Designing an antibody against a molybdopterin synthase sulfur carrier subunit

The target is the sulfur carrier subunit of molybdopterin synthase from Acidimicrobiales, or possibly one domain of it. Its site is largely helical, mixing hydrophobic and charged side chains.

Target sequence: MPRLLFFAAAREAAGLGAMDVTATTVSEAIGEAVARLPDSFGMVLPSCRVWLNGEPTDGHERCGEADEIAFIPPVSGGSL

Starting antibody Fv: VH: EVQLVQSGPELKKPGASVKVSCKASGYNIANFVMNWVRQAPGQGLEWMGWIYGNYDVSTYADDFKGRFVFSLDTSVSTAYLQISSLKAEDTAVYYCERFNDPNNWGQGTLVTVSS VL: DIQVTQSPSSLSASVGDRVTITCITSTDVDSYLNWYQQKPGKVPKLLISGASTLRPGVPSRFSGSGSGTDFTLTISSLQPEDVATYYCLQYYSTPFTFGQGTKVEIK

Backbone model:
Amino acid sequence: MPRLLFFAAAREAAGLGAMDVTATTVSEAIGEAVARLPDSFGMVLPSCRVWLNGEPTDGHERCGEADEIAFIPPVSGGSL
Amino acid sequence: EVQLVQSGPELKKPGASVKVSCKASGYNIANFVMNWVRQAPGQGLEWMGWIYGNYDVSTYADDFKGRFVFSLDTSVSTAYLQISSLKAEDTAVYYCERFNDPNNWGQGTLVTVSS
Amino acid sequence: DIQVTQSPSSLSASVGDRVTITCITSTDVDSYLNWYQQKPGKVPKLLISGASTLRPGVPSRFSGSGSGTDFTLTISSLQPEDVATYYCLQYYSTPFTFGQGTKVEIK
């Protein structure tokens, strides 16, 4: 199962630091997380960068049991 | 408050297509899971799949892969279910459901497929 | 796919009775299980989310319990307005799966 990792504001919104999902693409993994996690996660998610195994992703990549998907919110204070 | 208003009943012949709309108000439909649920006459609830507008996600249960297509138009806050090549066994009520908290259901759309 | 089995398929009980409906899942779904009520001719309504969280506006006679594979919906004192079909749904993994439903009637 792919593993999702949540950092900073994304971790607080999710209420946990990691979870396993059964999805086979990054986009499906994101959707399974949004279905399981509190609404606060779905609200933070659009501002997060999403990385697959340390690389930026557009969500269409396949994923499996060895993969990690990280949710990285913007740094406090925002960017211009 | 959150409301989901679906399009009206449809009467179709086998082989036609139908597009059911589900207009949302009170939230941004892109940020939350929208389920589609089927209920054939006298039968139980059947999960068809879901759409999540961020990251272009749609997932379908096996029986609904192919002829059934979910989409969103966030500019008019509307989710759509399109069914192509209609069959008599597609006769059912089709519901949209905002899955997250707060949960809400559309009123259902009866699609009747009859020769 | 995760199989979800409800029992009983139907029941008939008197006003004031304690009613128990169960859902068993084929694999561990943690607490990712919802309970819905569908009254005759009405749209479904979420009663309980996350196995045990009572939704706002739902009467306190409804409660949910369980985790893992065994889940229970309880109506502590059945009322006439509780005549409905009750469904559970697992949302741990896709495809999400409904139980087949439990029809509750007043005798």

Numbering is sequential along each chain. All structures and binding effects are computed, not measured. Each step alters the best design so far, called the template.

What follows from heavy-chain p.Tyr52Arg/p.Asp56Asn, when Tyr52 in CDR-H2 lies against target Ile30, Val34 and Leu45 and Asp56 has no steady partner? Predicted affinity is far lower, and the template stays. The variant cannot be placed reliably, but a charge plausibly suits that hydrophobic patch poorly.

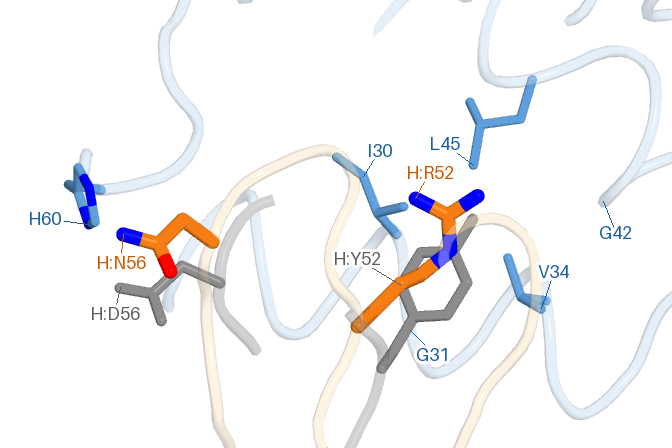
Heavy-chain p.Tyr52Arg/p.Asp56Asn near target Ile30, Val34 and Leu45, with old side chains gray, new ones orange and target residues blue. Only one of the repeated predictions is pictured each time, with dashes for its possible hydrogen bonds; a bond that most other predictions lack is treated as absent in the text.

Heavy-chain Asn31 grazes target Val34, Gly42 and Pro46, while light-chain Thr94 hydrogen-bonds to target Glu32. How does heavy-chain p.Asn31Leu/light-chain p.Thr94His fare? The pair is expected to hurt and is dropped. Leucine meets Pro46, and histidine keeps the bond while reaching target Glu28, so the contacts do not explain the loss.

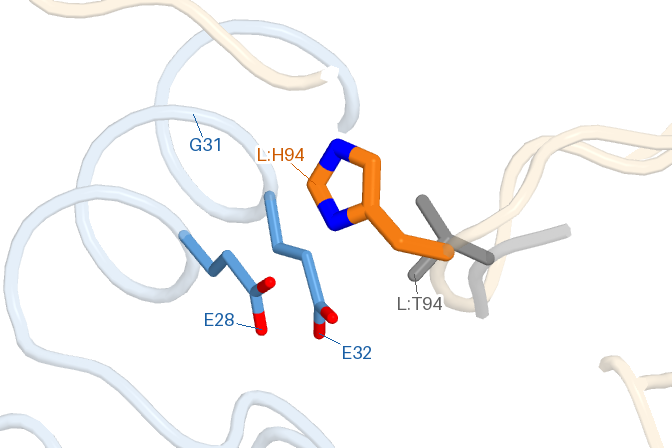
Light-chain p.Thr94His beside target Glu28 and Glu32.

What about heavy-chain p.Tyr52Ile/light-chain p.Tyr32Gln, replacing the rings on the hydrophobic patch and on target Arg36, respectively? Predicted affinity falls sharply, and neither change is kept. No dependable structure emerges; either smaller side chain might cover too little surface.

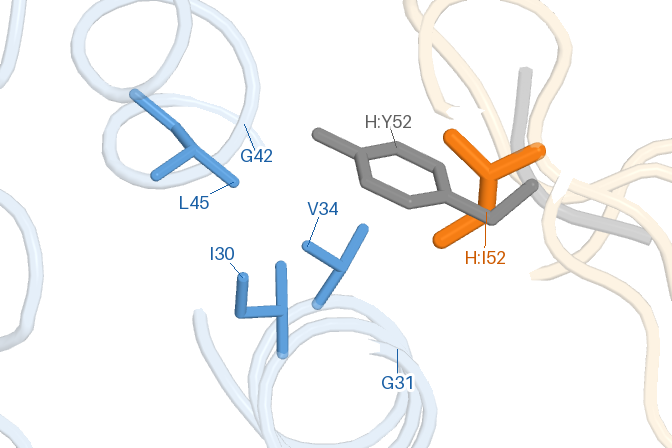
Heavy-chain p.Tyr52Ile, overlaid on the earlier design's pose, near target Ile30, Val34 and Leu45.

Light-chain Tyr92 in CDR-L3 touches target Met1, Thr22 and Arg36, with a backbone hydrogen bond to the last. What does heavy-chain p.Asp56Glu/light-chain p.Tyr92Arg do? It is expected to hurt badly and is discarded. The binding geometry is uncertain, though repulsion between the new arginine and Arg36 is a reasonable guess.

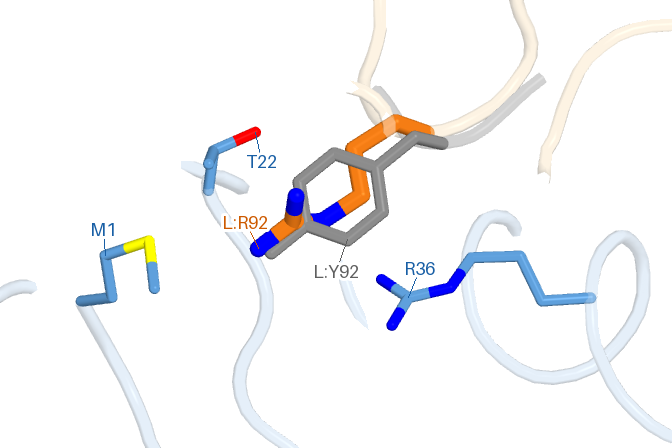
Light-chain p.Tyr92Arg near target Met1, Thr22 and Arg36.

How does heavy-chain p.Phe32His/p.Asn54Leu compare, given that Phe32 in CDR-H1 rests on target Asp39 and Met43, and Asn54 on target Pro46? Predicted affinity is higher, and this becomes the template. Histidine hydrogen-bonds to Asp39, while leucine covers target Leu45 and Pro46. Nearby, heavy-chain Tyr55 trades target Leu45 and Val50 for Ser27. Leucine's better hydrophobic match may be responsible, but this step cannot separate the changes.

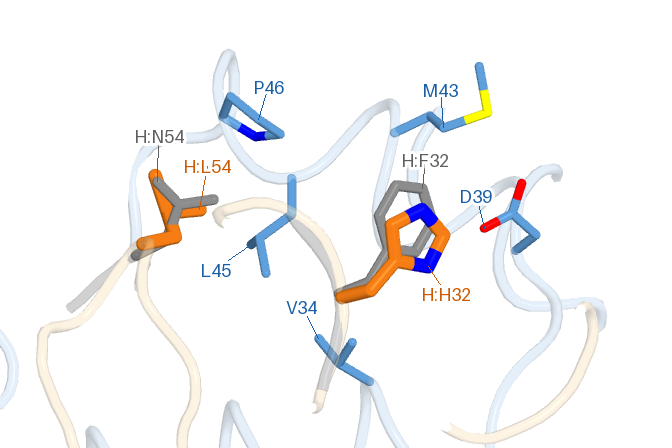
Heavy-chain p.Phe32His/p.Asn54Leu with target Asp39, Met43, Leu45 and Pro46.

Does heavy-chain p.Asn31Asp matter, adding a charge where asparagine skims target Val34, Gly42 and Pro46? Predicted affinity is about the same, so the template stands. Aspartate makes the same faint contacts, probably too peripheral to count.

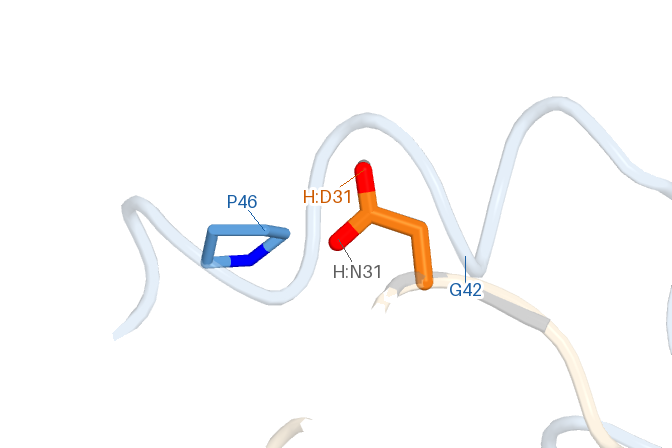
Heavy-chain p.Asn31Asp near target Gly42 and Pro46.

Heavy-chain Val57 sits against target Ser27 and Glu28, and light-chain Tyr32 against target Arg36. What comes of heavy-chain p.Val57Leu/light-chain p.Tyr32Gln? Much lower predicted affinity rules it out. There is no trustworthy placement to inspect, but both steps containing this glutamine fare badly, casting suspicion on the loss of Tyr32.

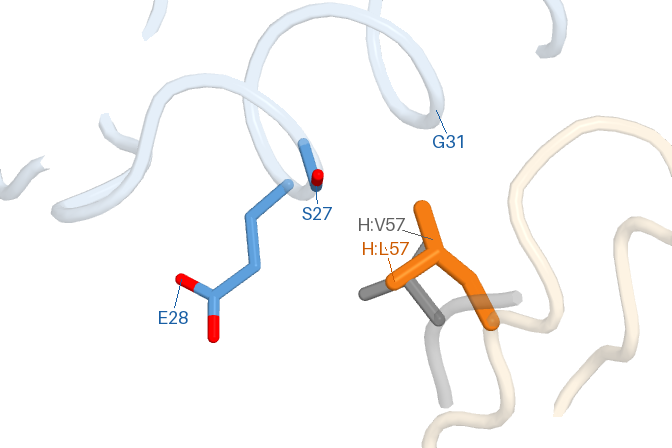
Heavy-chain p.Val57Leu beside target Ser27, Glu28 and Gly31.

And heavy-chain p.Trp50Thr/light-chain p.Tyr92Arg, where tryptophan covers target Gly31 and tyrosine engages target Arg36? This is expected to hurt greatly and is set aside. With the complex poorly defined, uncovering the glycine and bringing positive charges together both remain possible causes.

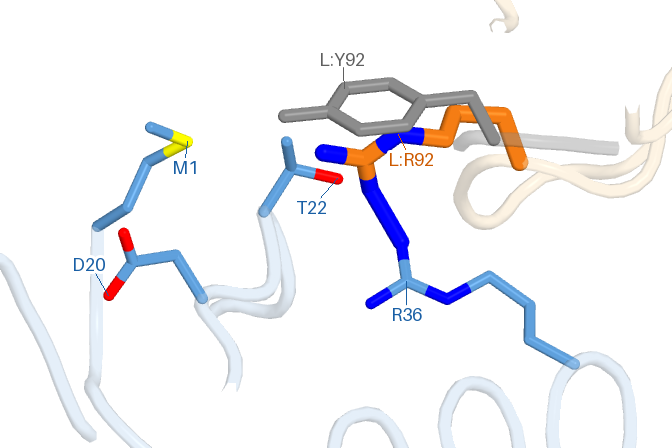
Light-chain p.Tyr92Arg with target Met1, Asp20, Thr22 and Arg36.

Light-chain Phe96 in CDR-L3 leans on target Ala35. What does adding a hydroxyl through p.Phe96Tyr do? It is expected to help and joins the template. Tyrosine only brushes Ala35, so direct contacts leave the gain unexplained.

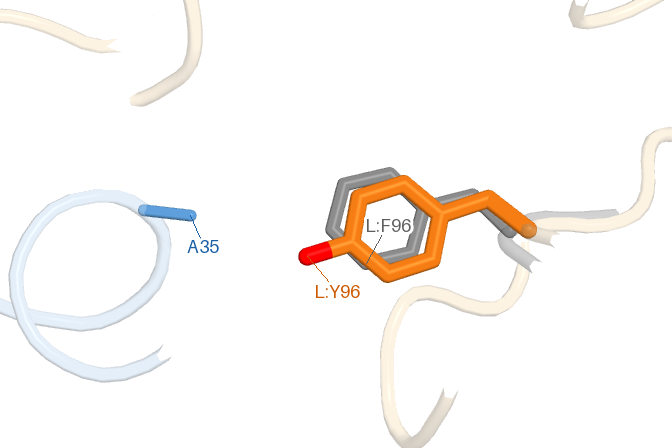
Light-chain p.Phe96Tyr beside target Ala35.

What happens with heavy-chain p.Tyr52Asn/p.Asp101Arg, when Tyr52 now covers target Gly31, Val34 and Leu45, and Asp101 in CDR-H3 just reaches target Pro38 and Asp39? Predicted affinity is far lower, and the pair is rejected. Arginine lies against Asp39, but asparagine only grazes target Ser27 and Ile30, and neighboring contacts rearrange. A small polar residue probably leaves the hydrophobic patch underfilled.

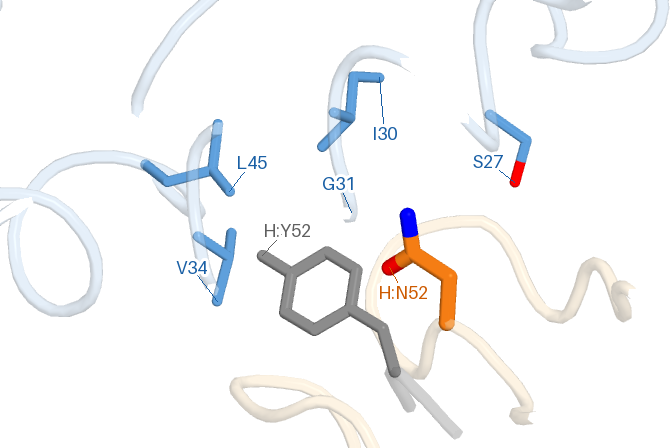
Heavy-chain p.Tyr52Asn near target Ser27, Ile30, Val34 and Leu45.

How does heavy-chain p.Tyr52Thr fare alone on that same patch? It is expected to hurt severely, so tyrosine stays. Although no reliable pose results, this change isolates the position. Together with the arginine, isoleucine and asparagine variants, it suggests a need for a broad aromatic side chain.

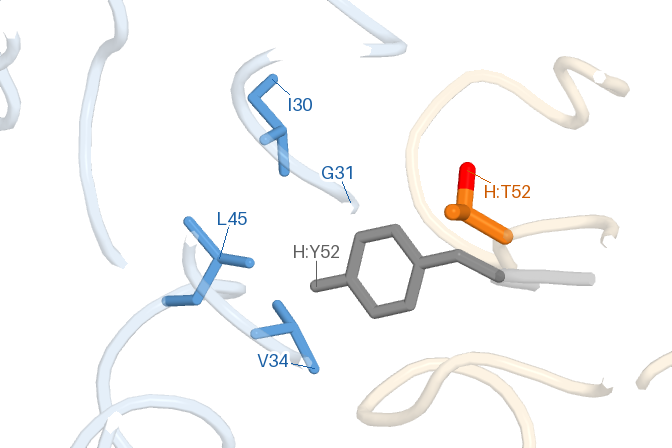
Heavy-chain p.Tyr52Thr with target Ile30, Gly31, Val34 and Leu45.

Heavy-chain Pro102 in CDR-H3 touches target Asp39. What is the effect of p.Pro102Lys? Predicted affinity hardly moves, and the template keeps proline. Lysine also touches Asp39 but forms no salt bridge, which may be why the opposite charge adds little.

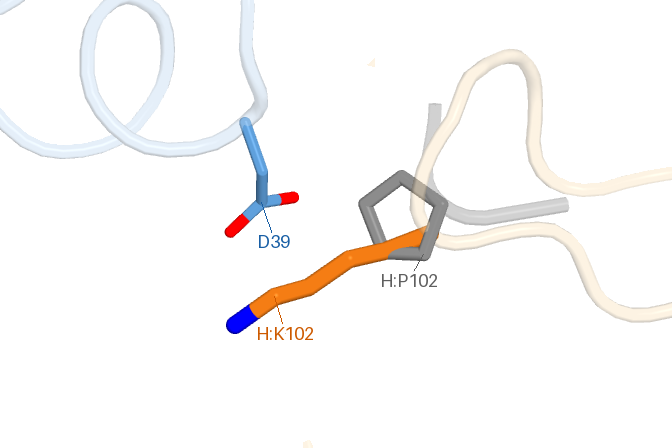
Heavy-chain p.Pro102Lys beside target Asp39.

What of light-chain p.Arg55Gln, at a CDR-L2 position with no lasting target contact? The change is predicted to be neutral and is not adopted. Glutamine finds no partner either, presumably being too far away.

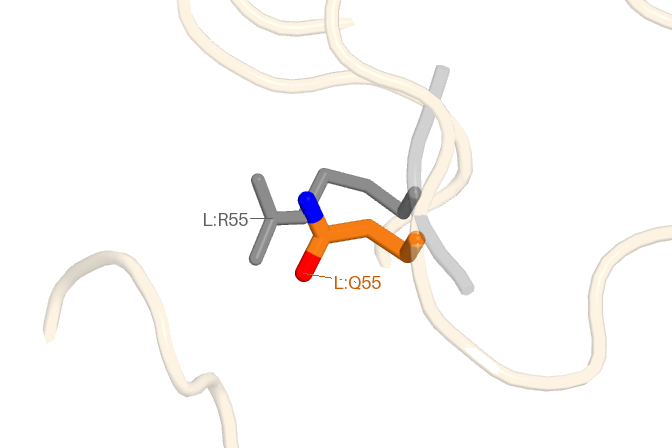
Light-chain p.Arg55Gln, with no target residue close enough to draw.

Heavy-chain His32 hydrogen-bonds to target Asp39, which heavy-chain Pro102 also contacts. How does p.His32Phe/p.Pro102Lys turn out? Predicted affinity is higher, and both changes enter the template. Phenylalanine spans target Asp39, Gly42 and Met43, while Lys102 gains a backbone hydrogen bond to Asp39. Since lysine alone is neutral, the restored ring appears to make the difference, perhaps with lysine's cooperation. That also hints that heavy-chain Leu54 drives the earlier paired gain.

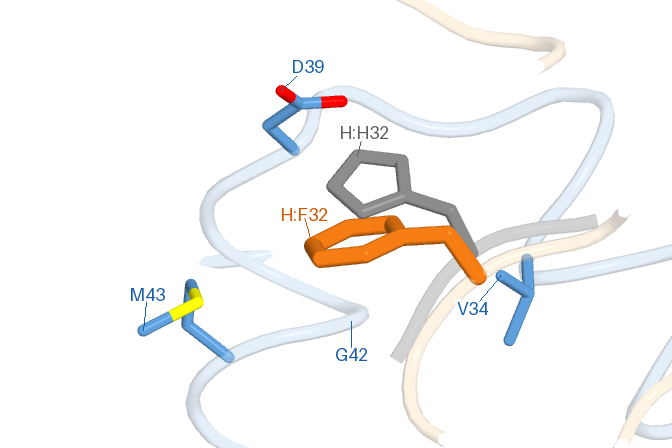
Heavy-chain p.His32Phe with target Asp39, Gly42 and Met43.

What does heavy-chain p.Thr59Ile/p.Phe99Val bring, when Thr59 lightly meets target Glu28 and Phe99 rests on target Ala35? Predicted affinity stays level, leaving the template as it is. Isoleucine settles against Glu28, while valine only skims Ala35 and target Asp39, so a gain and a loss may cancel.

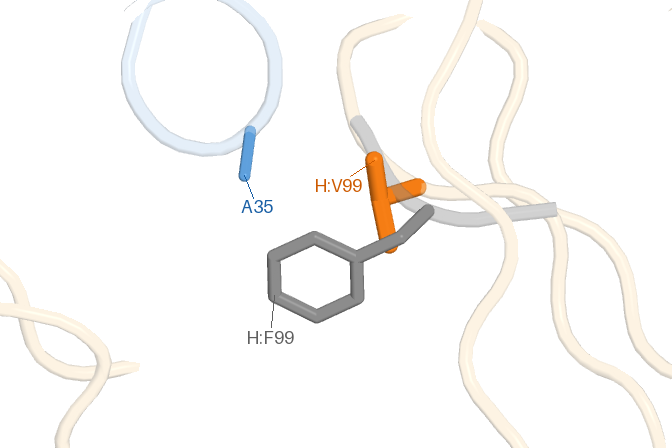
Heavy-chain p.Phe99Val beside target Ala35.

Light-chain Tyr92 contacts target Thr22 and Arg36, and light-chain Tyr96 brushes target Ala35. Where does p.Tyr92Leu/p.Tyr96Trp lead? No real shift in affinity is predicted, and both tyrosines remain. Leucine makes only faint contacts and loses the backbone bond to Arg36, while tryptophan presses on Ala35. Either the larger ring compensates or position 92 tolerates an uncharged substitute.

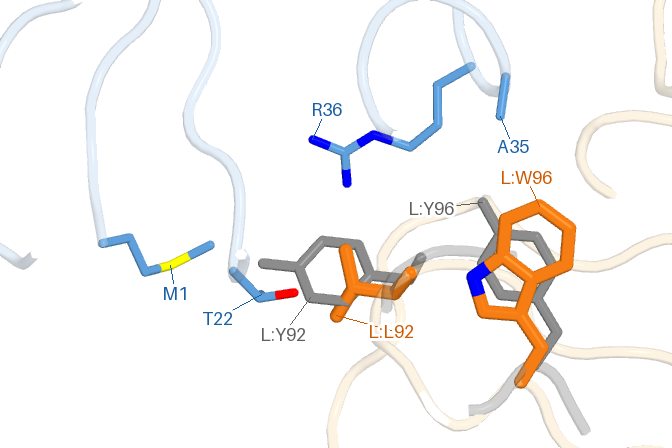
Light-chain p.Tyr92Leu/p.Tyr96Trp near target Thr22, Ala35 and Arg36.

Heavy-chain Arg98 forms a salt bridge with target Asp39, and light-chain Tyr32 flanks target Arg36. What results from heavy-chain p.Arg98Asn/light-chain p.Tyr32Arg? Predicted affinity is much lower, and the template holds. Asparagine loses touch with the target, and the new arginine bonds to the backbone of Arg36 but sits near its positive charge. Both the lost bridge and the repulsion could contribute.

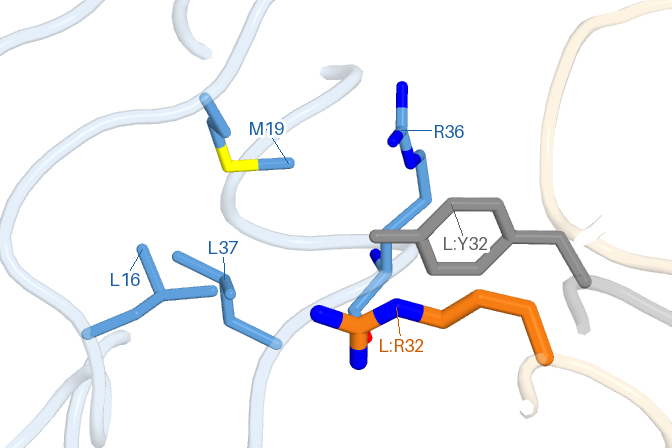
Light-chain p.Tyr32Arg near target Met19, Arg36 and Leu37.

Heavy-chain Asp101 now touches target Pro38 and Asp39, bonding to the latter's backbone despite their like charges. What does p.Asp101Arg do by itself? Predicted affinity is essentially unchanged, and aspartate stays. Arginine keeps the Pro38 contact and bonds to the backbone of target Arg36, while heavy-chain Lys102 forms a salt bridge with Asp39. These arrangements seem comparable, which points to heavy-chain p.Tyr52Asn as the likely problem in the earlier pairing.

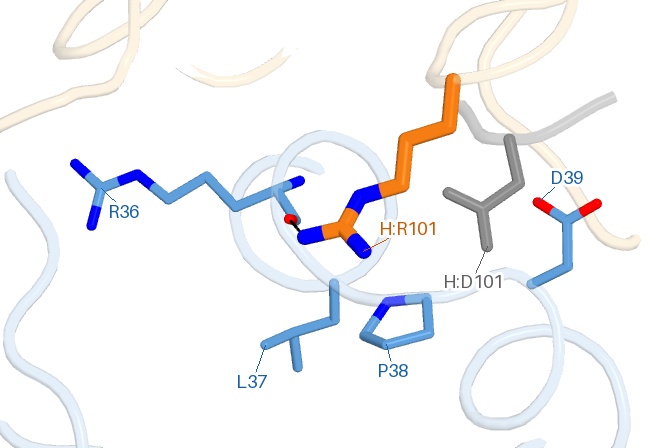
Heavy-chain p.Asp101Arg with target Arg36, Pro38 and Asp39.

The best design carries heavy-chain p.Asn54Leu/p.Pro102Lys and light-chain p.Phe96Tyr. Its predicted affinity is far higher than the starting antibody's, and its interface is modelled with confidence.

Final sequence: VH: EVQLVQSGPELKKPGASVKVSCKASGYNIANFVMNWVRQAPGQGLEWMGWIYGLYDVSTYADDFKGRFVFSLDTSVSTAYLQISSLKAEDTAVYYCERFNDKNNWGQGTLVTVSS VL: DIQVTQSPSSLSASVGDRVTITCITSTDVDSYLNWYQQKPGKVPKLLISGASTLRPGVPSRFSGSGSGTDFTLTISSLQPEDVATYYCLQYYSTPYTFGQGTKVEIK

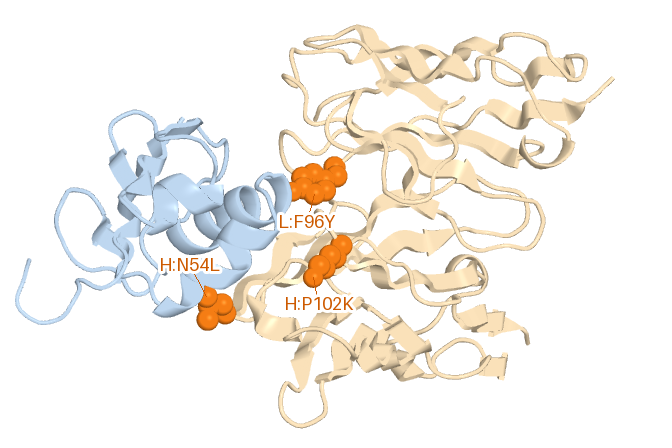
The final complex, with the target pale blue, the binder pale orange and side chains that differ from the start as orange spheres.

The predictions favor aromatic and hydrophobic cover for this target's helices. Heavy-chain Tyr52 over target Ile30, Gly31, Val34 and Leu45 has the clearest support, joined by heavy-chain Phe32 at target Gly42 and Met43 and probably heavy-chain Leu54 at target Leu45 and Pro46. Around target Asp39, the favored design keeps a salt bridge from heavy-chain Arg98 and a backbone bond from heavy-chain Lys102. In the light chain, it keeps Tyr32 and an uncharged residue at 92 beside target Arg36, and prefers tyrosine to phenylalanine at 96.

The predictions argue against small or charged replacements for heavy-chain Tyr52. On evidence from paired changes only, they also discourage removing heavy-chain Trp50, heavy-chain Arg98 or light-chain Tyr32, and placing arginine at light-chain 32 or 92. Altering the charge at heavy-chain 31 or 101, or at light-chain 55, is expected to make little difference.